# Nanobody mutations against a CdiI immunity protein

The target was a CdiI immunity protein domain-containing protein from Methylocystis bryophila, possibly just one domain of it.

Target sequence: MHTPKEFVTLCRWFHQDCFWGHETGEQAVEAAISNANLSAAELKVVSAYLDELLSGQYKDEQLERIWRKSGAGVSILTEDEGNAAGFLRGLRSMIDDLTRPSAH

Starting nanobody (VHH), 117 residues: QVQLQESGGGLVQAGGSLRLSCAASGSISSFLGVGWYRQAPGKQRELVAVIKEGGTHYADSVKGRFTISRDNAKNTVYLQMDSLRPEDTAVYYCNAISARHLIRFYWGQGTQVTVSS

Computed backbone of the complex, before any changes:
Amino acid sequence: MHTPKEFVTLCRWFHQDCFWGHETGEQAVEAAISNANLSAAELKVVSAYLDELLSGQYKDEQLERIWRKSGAGVSILTEDEGNAAGFLRGLRSMIDDLTRPSAH
Amino acid sequence: QVQLQESGGGLVQAGGSLRLSCAASGSISSFLGVGWYRQAPGKQRELVAVIKEGGTHYADSVKGRFTISRDNAKNTVYLQMDSLRPEDTAVYYCNAISARHLIRFYWGQGTQVTVSS
Repeated sequence: MHTPKEFVTLCRWFHQDCFWGHETGEQAVEAAISNANLSAAELKVVSAYLDELLSGQYKDEQLERIWRKSGAGVSILTEDEGNAAGFLRGLRSMIDDLTRPSAH
Repeated sequence: QVQLQESGGGLVQAGGSLRLSCAASGSISSFLGVGWYRQAPGKQRELVAVIKEGGTHYADSVKGRFTISRDNAKNTVYLQMDSLRPEDTAVYYCNAISARHLIRFYWGQGTQVTVSS
């Protein structure tokens, strides 16, 4: 499987301390996405790749491995089943919200 | 859903020790990590220590004096504070991070630590 460069760019902003020092988790993730400075088109590439990762064909350990190999400096694997997938689902949802056209 | 309760704060002389506890209402093994923050009067809240899958991390100002640890059976994280100094005086907050639905931060209400000279 080919990992898009856009995903690698985003993952590098999830450094070992990225979740700490914020008031909420959403702020920490929003900061990482903003710092990656990806266009709407690039974010759609990331979202499509997350769809593939979340297809049900990957276990949490495999998702963690892809995440870390893509440049992330923080683990998303815990003892609970589904936590890595749960993080990535939330990341996809936030990215999708950022690329959604405003309703009128 | 998850509640965090800090305890163990109080008044102590400089050079003394305290152990803070952070008890969680859910399993702490399901968190990405648990951290301690502190906020002194008129200052911004600052990170003190973190325990996570990759190990521990300490702020430079507390390295060698503070130790973070966890007891999964009791769903509790501890901050052992030794060689306390007046500048350690602050409200100490426990923080837990869950990846279950993106990133969810849980905060305790805080416990006061006062170090007299």

The site comprised a target loop (Q16, D17, F19 to T24), the helix after it (G25, E26, A28, V29), a second loop (V74 to I76, T78, N83) and another helix (G86, F87, G90, L91, M94). Numbering runs sequentially along each chain, not by an antibody scheme, and all mutations were in the nanobody.

All structures and outcomes here were computed rather than measured, so real binding may differ.

## Mutant 1: H101→G

H101 lay in CDR3 of the starting design, which could not be placed reliably on the target. The mutation was favored by the calculation, and this mutant became the current lead. The G101 backbone hydrogen-bonded to target N83. Glycine probably gave the loop the room or flexibility to approach closely.

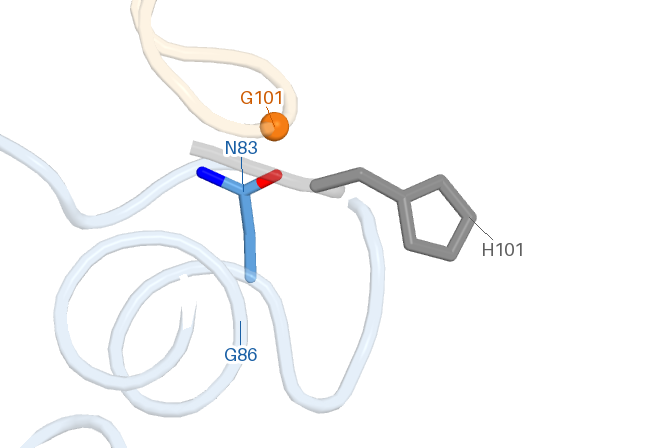
H101→G beside target N83 and G86, with the old side chain gray, the new one orange and target residues blue. These views use one predicted model apiece and draw its polar contacts as dashes; only those that persist from model to model count as bonds in the text.

## Mutant 2: V50→S, G101→F, F105→Y

V50 in CDR2 rested against target W20. In CDR3, G101 bonded to target N83, and F105 covered target F19 and H22 to G25. The combination was expected to hurt badly and was dropped. No dependable pose remained. Lost hydrophobic contact at 50, crowding at 101 or the added hydroxyl at 105 could each have contributed.

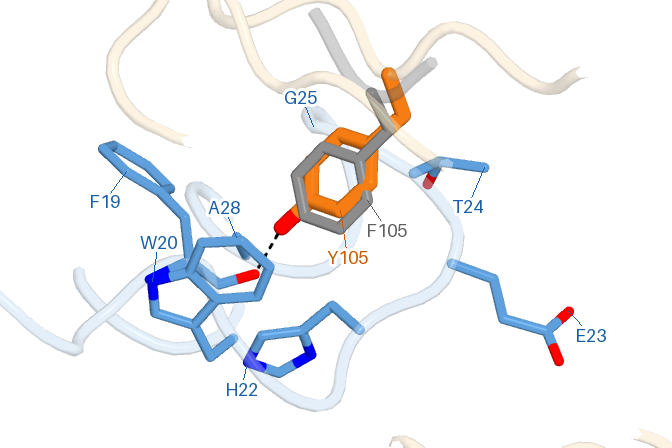
F105→Y with target F19, W20, H22 to G25 and A28.

## Mutant 3: L32→T, L102→F, I103→V

L32 in CDR1 touched target F19. In CDR3, L102 lay against target V29, F87, G90 and M94, and I103 against target F19, G25 and F87. The calculation was essentially indifferent, so the lead stayed. F102 additionally reached target L91, and V103 kept the same partners. T32 had no consistent contact, while binder Y37 lost its hydrogen bond to target H22 and binder A99 left target I76. Gains and losses may have cancelled.

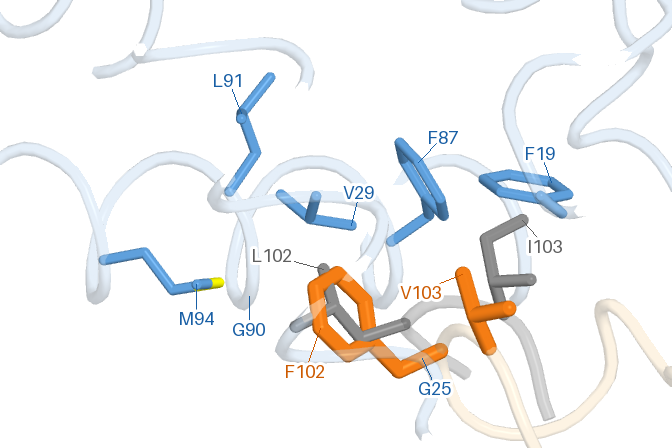
L102→F and I103→V with target F19, G25, V29, F87, G90, L91 and M94.

## Mutant 4: V34→A, G101→L, F105→M

V34 in CDR1 only grazed target W20, while G101 held its bond to target N83 and F105 lay along the first target loop. The calculation strongly disfavored this mutant, and it was discarded. Its placement became uncertain. Like mutant 2, it added bulk at 101 and replaced F105, so those effects could not be separated.

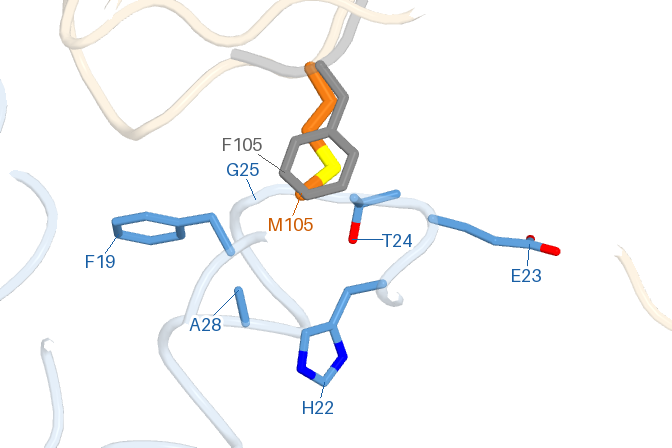
F105→M with target F19, H22 to G25 and A28.

## Mutant 5: G35→P

G35 in CDR1 had marginal contact with target W20. Proline was expected to hurt and was not kept. The nanobody no longer docked convincingly. The slight original contact explained little, but proline removes a backbone NH and may have distorted the strand supporting the binding face.

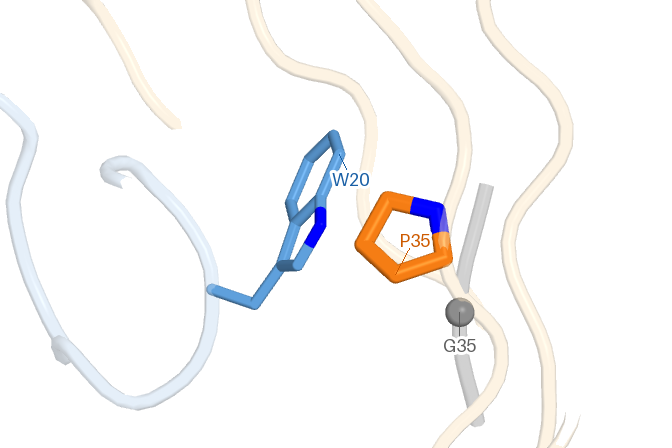
G35→P beside target W20.

## Mutant 6: F105→S

The ring of F105 spanned target F19, H22, E23, T24 and G25. Serine was disfavored, leaving the lead unchanged. This mutation alone was enough to unsettle the pose. A small polar side chain presumably could not replace a broad, flat ring lying along the target loop.

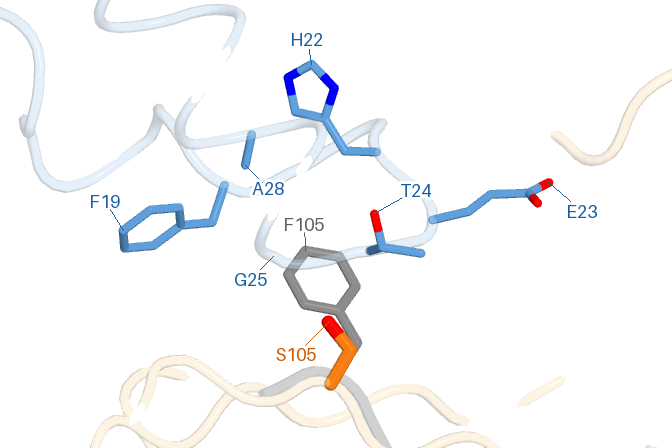
F105→S, laid onto the earlier design's pose, with target F19, H22 to G25 and A28.

## Mutant 7: K52→L

K52 in CDR2 formed a salt bridge with target D17. The swap was expected to hurt, so lysine stayed. No reliable binding mode emerged. Leucine cannot pair with a carboxylate, which suggested that the salt bridge helped to position the nanobody.

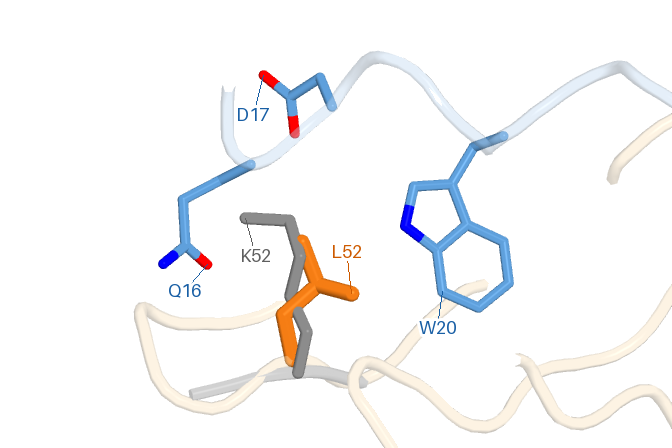
K52→L, laid onto the earlier design's pose, with target Q16, D17 and W20.

## Mutant 8: N95→M

N95, at the base of CDR3, just brushed target W20. Methionine was expected to make little difference and was not carried forward. M95 did settle against target W20, but extra nonpolar contact there apparently offered no net gain.

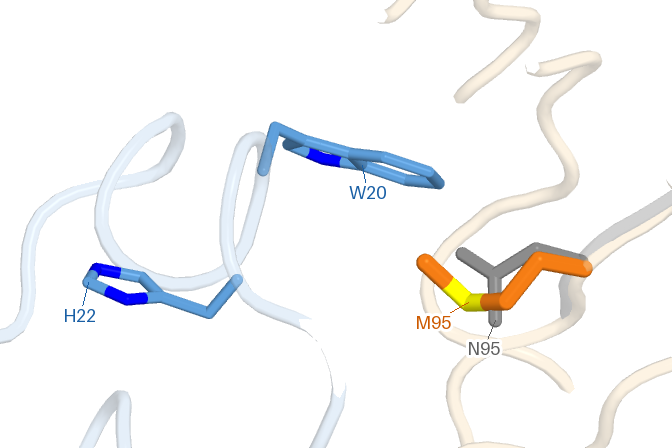
N95→M with target W20 and H22.

## Mutant 9: L32→T, I103→L

L32 and I103 both touched target F19, and I103 also met target G25 and F87. This pair was disfavored by the calculation and set aside. The pose was no longer well defined. Because T32 had been tolerated in mutant 3, suspicion fell on leucine's different branching at 103, although it was never tested alone.

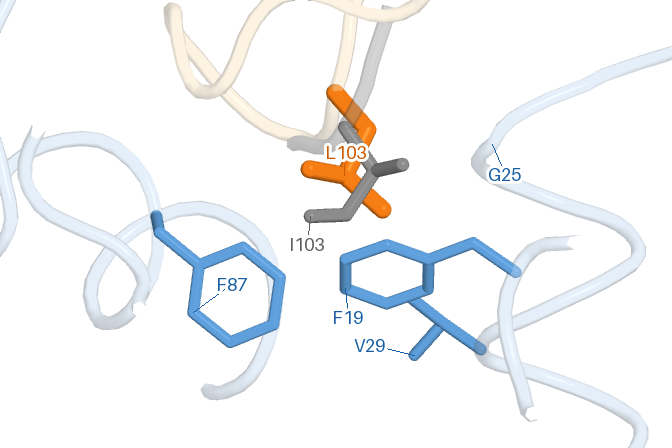
I103→L with target F19, G25, V29 and F87.

## Mutant 10: V34→P, V50→I, L102→P

V34 skimmed target W20, V50 pressed against it, and L102 sat among target V29, F87, G90 and M94. Together the mutations were expected to hurt severely, and none was retained. The model found no convincing placement. The prolines could have strained the backbone, and P102 also gave up leucine's hydrophobic reach. The milder V50→I could not be judged separately.

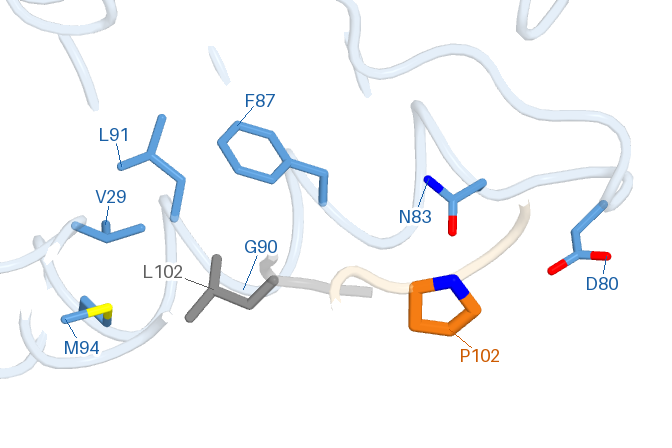
L102→P, laid onto the earlier design's pose, with target V29, N83, F87, G90, L91 and M94.

## Mutant 11: G35→S, F105→T

G35 sat at the fringe of target W20, and F105 covered target F19 and H22 to G25. The calculation disfavored the pair, and the lead held. Docking was again uncertain. Given mutant 6, losing the ring at 105 was a plausible cause, though S35 may have contributed.

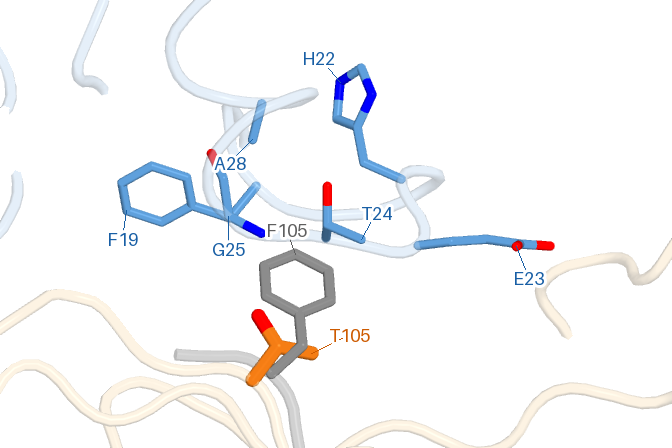
F105→T, laid onto the earlier design's pose, with target F19, H22 to G25 and A28.

## Mutant 12: A99→L, L102→W

A99 in CDR3 touched target I76, and its backbone hydrogen-bonded to target N83. L102 contacted target V29, F87, G90 and M94. These mutations were expected to help, and both entered the current lead.

L99 reached target I76, T78 and F87, with a backbone hydrogen bond to T78. W102 kept leucine's partners, added target L91 and hydrogen-bonded to target E26. Binder G101 exchanged its bond to target N83 for a backbone-to-backbone bond with target F87, while binder Y37 lost its bond to target H22. The larger side chains probably filled the hydrophobic surface better, with the indole adding a polar anchor, but neither could be credited alone.

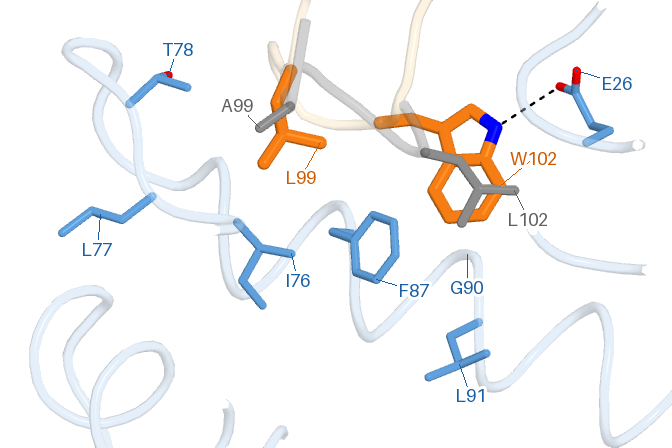
L102→W and A99→L with target E26, I76, T78, F87, G90 and L91.

## Mutant 13: I103→V

I103 lay against target F19, G25 and F87. Valine was favored by the calculation and joined the current lead. V103 kept target F19 and G25 but lost F87. Binder L32 gained target V74, and binder L99 traded target F87 for F19. Removing a methyl group may have let CDR3 settle differently. The same mutation had been part of neutral mutant 3, so its benefit may depend on its neighbors.

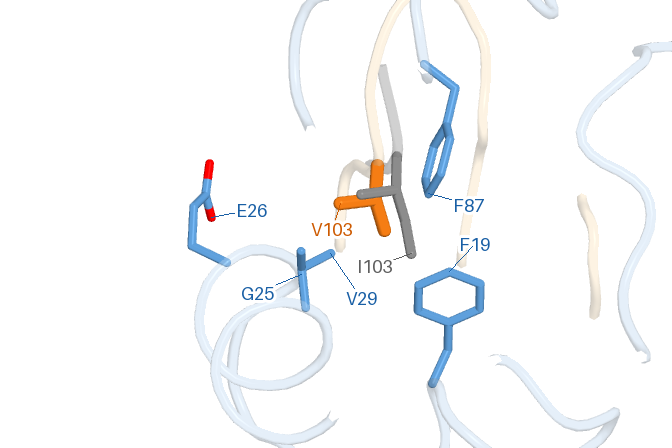
I103→V with target F19, G25, E26, V29 and F87.

## Mutant 14: I97→W

I97 in CDR3 contacted target F19 and W20. Tryptophan was expected to hurt and was rejected. W97 kept both partners. Binder K52 and H57 gained target W20 and binder L99 regained target F87, while binder L32 lost target V74. These contacts did not explain the result, though the large ring may have fitted awkwardly.

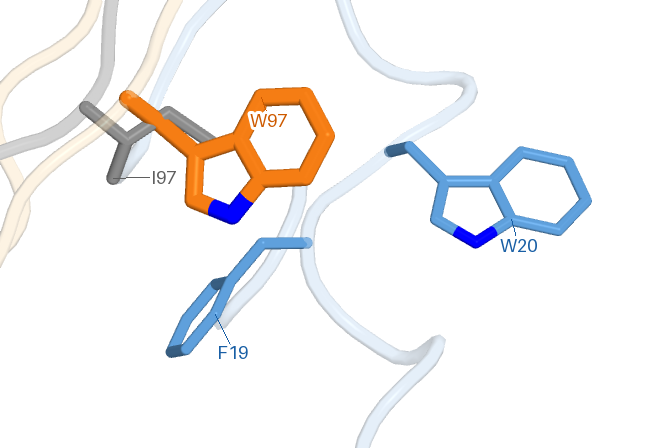
I97→W with target F19 and W20.

## Mutant 15: G33→S, S98→A, L99→I

G33 in CDR1 lightly touched target W20. In CDR3, S98 had no lasting target contact, and L99 leaned on target F19. The calculation favored this mutant, which became the current lead.

I99 contacted target F19, I76 and F87, while S33 remained peripheral and A98 still had no steady partner. Binder R45 gained a salt bridge to target E23, and binder K52 came to lie against target D17 and W20. Isoleucine's fit was the most visible explanation, but the other mutations could have shaped the loops.

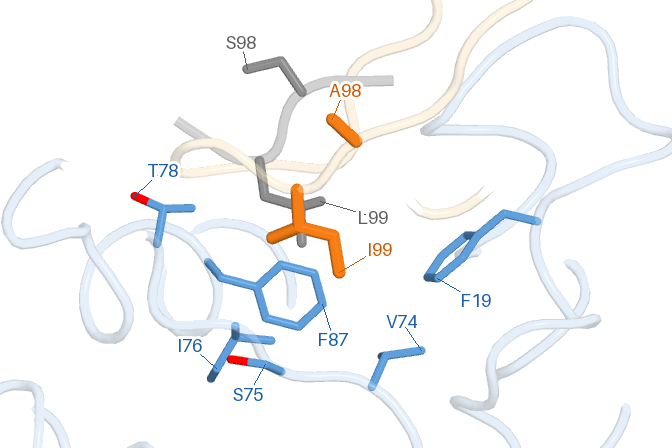
L99→I and S98→A with target F19, V74 to I76, T78 and F87.

## Mutant 16: L32→I, I97→L, F105→W

L32 touched target F19 and V74, I97 touched target F19 and W20, and F105 covered target H22 to G25. The set was strongly disfavored and was not adopted.

I32 kept its partners, but L97 lost target W20, and W105 gained target F19 while leaving H22 and E23. Binder Y37 lost its hold on target G21, and binder R45 lost its salt bridge to target E23. New contacts, including a salt bridge from binder E53 to target R68, did not compensate. The grip on the first target loop had probably loosened.

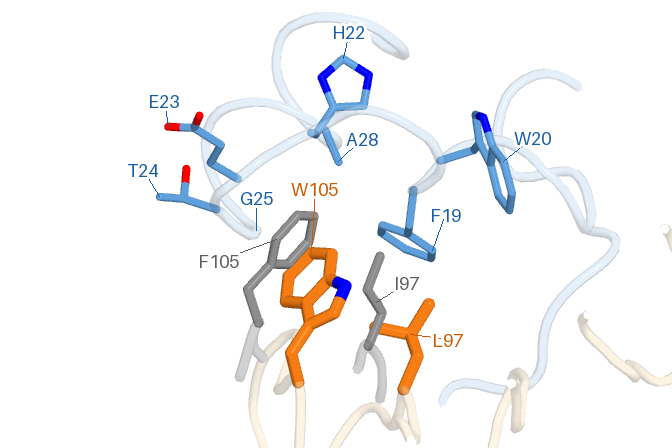
F105→W and I97→L with target F19, W20, H22 to G25 and A28.

## Mutant 17: V50→M, I97→L, R100→S

V50 and I97 both met target W20, I97 also met target F19, and R100 in CDR3 glanced off target T78. A large penalty was predicted, so the lead was retained.

M50 still touched target W20, L97 traded it for target Q16, and S100 made no stable contact. Binder L32 lost target F19, binder K52 lost target W20, and the backbone bond to target Q16 passed from binder G54 to E53. As in mutant 16, L97 coincided with poorer coverage of target W20, a possible but unisolated cause.

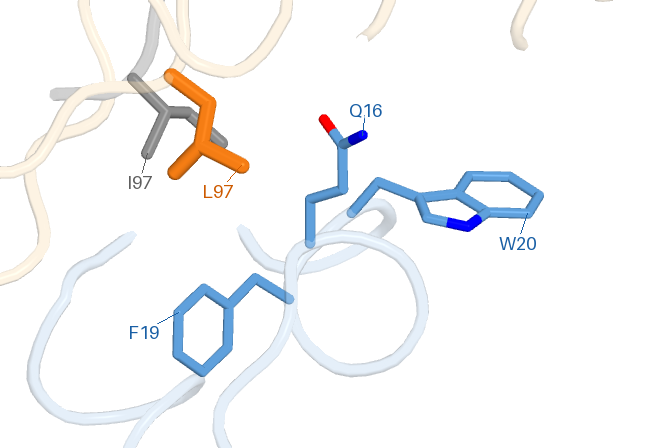
I97→L with target Q16, F19 and W20.

## The resulting design

Mutant 15 was the best overall, carrying G33→S, S98→A, A99→I, H101→G, L102→W and I103→V. The calculation favored it far above the start and predicted its interface with confidence.

Final sequence: QVQLQESGGGLVQAGGSLRLSCAASGSISSFLSVGWYRQAPGKQRELVAVIKEGGTHYADSVKGRFTISRDNAKNTVYLQMDSLRPEDTAVYYCNAIAIRGWVRFYWGQGTQVTVSS

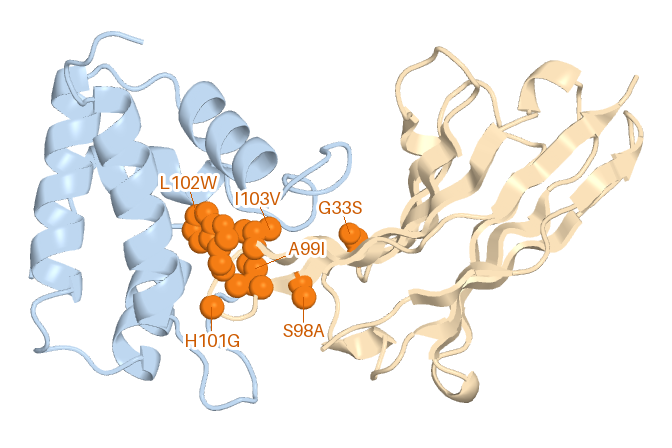
The whole final complex, with the target pale blue, the binder pale orange and side chains that differ from the start as orange spheres.

## What this target wants from a binder

The predictions favored hydrophobic coverage of target F19 and W20. Binder L32, I97, I99 and V103 surrounded the former, and binder L47, V50, K52, H57 and I97 the latter. The β-branched set of I97, I99 and V103 appeared to suit this surface, with the last two also reaching target F87 in the final model.

At the CDR3 tip, the favored pairing was glycine at 101, whose backbone bonded to target F87, and tryptophan at 102, which covered target V29, F87, G90, L91 and M94 and hydrogen-bonded to E26. Phenylalanine was preferred at 105, along target H22 to G25, and every mutant replacing it fared worse.

Polar contacts completed the modelled interface. Binder K52 paired with target D17 and binder R45 with target E23, while binder Y37, G54 and W107 hydrogen-bonded to target G21, Q16 and E23, respectively.

Single mutations argued against leucine at 52, serine at 105, tryptophan at 97 and proline at 35, and for glycine over histidine at 101. With less certainty, combined mutants argued against other bulky residues at 101, leucine at 97 or 103, and proline at 34 or 102.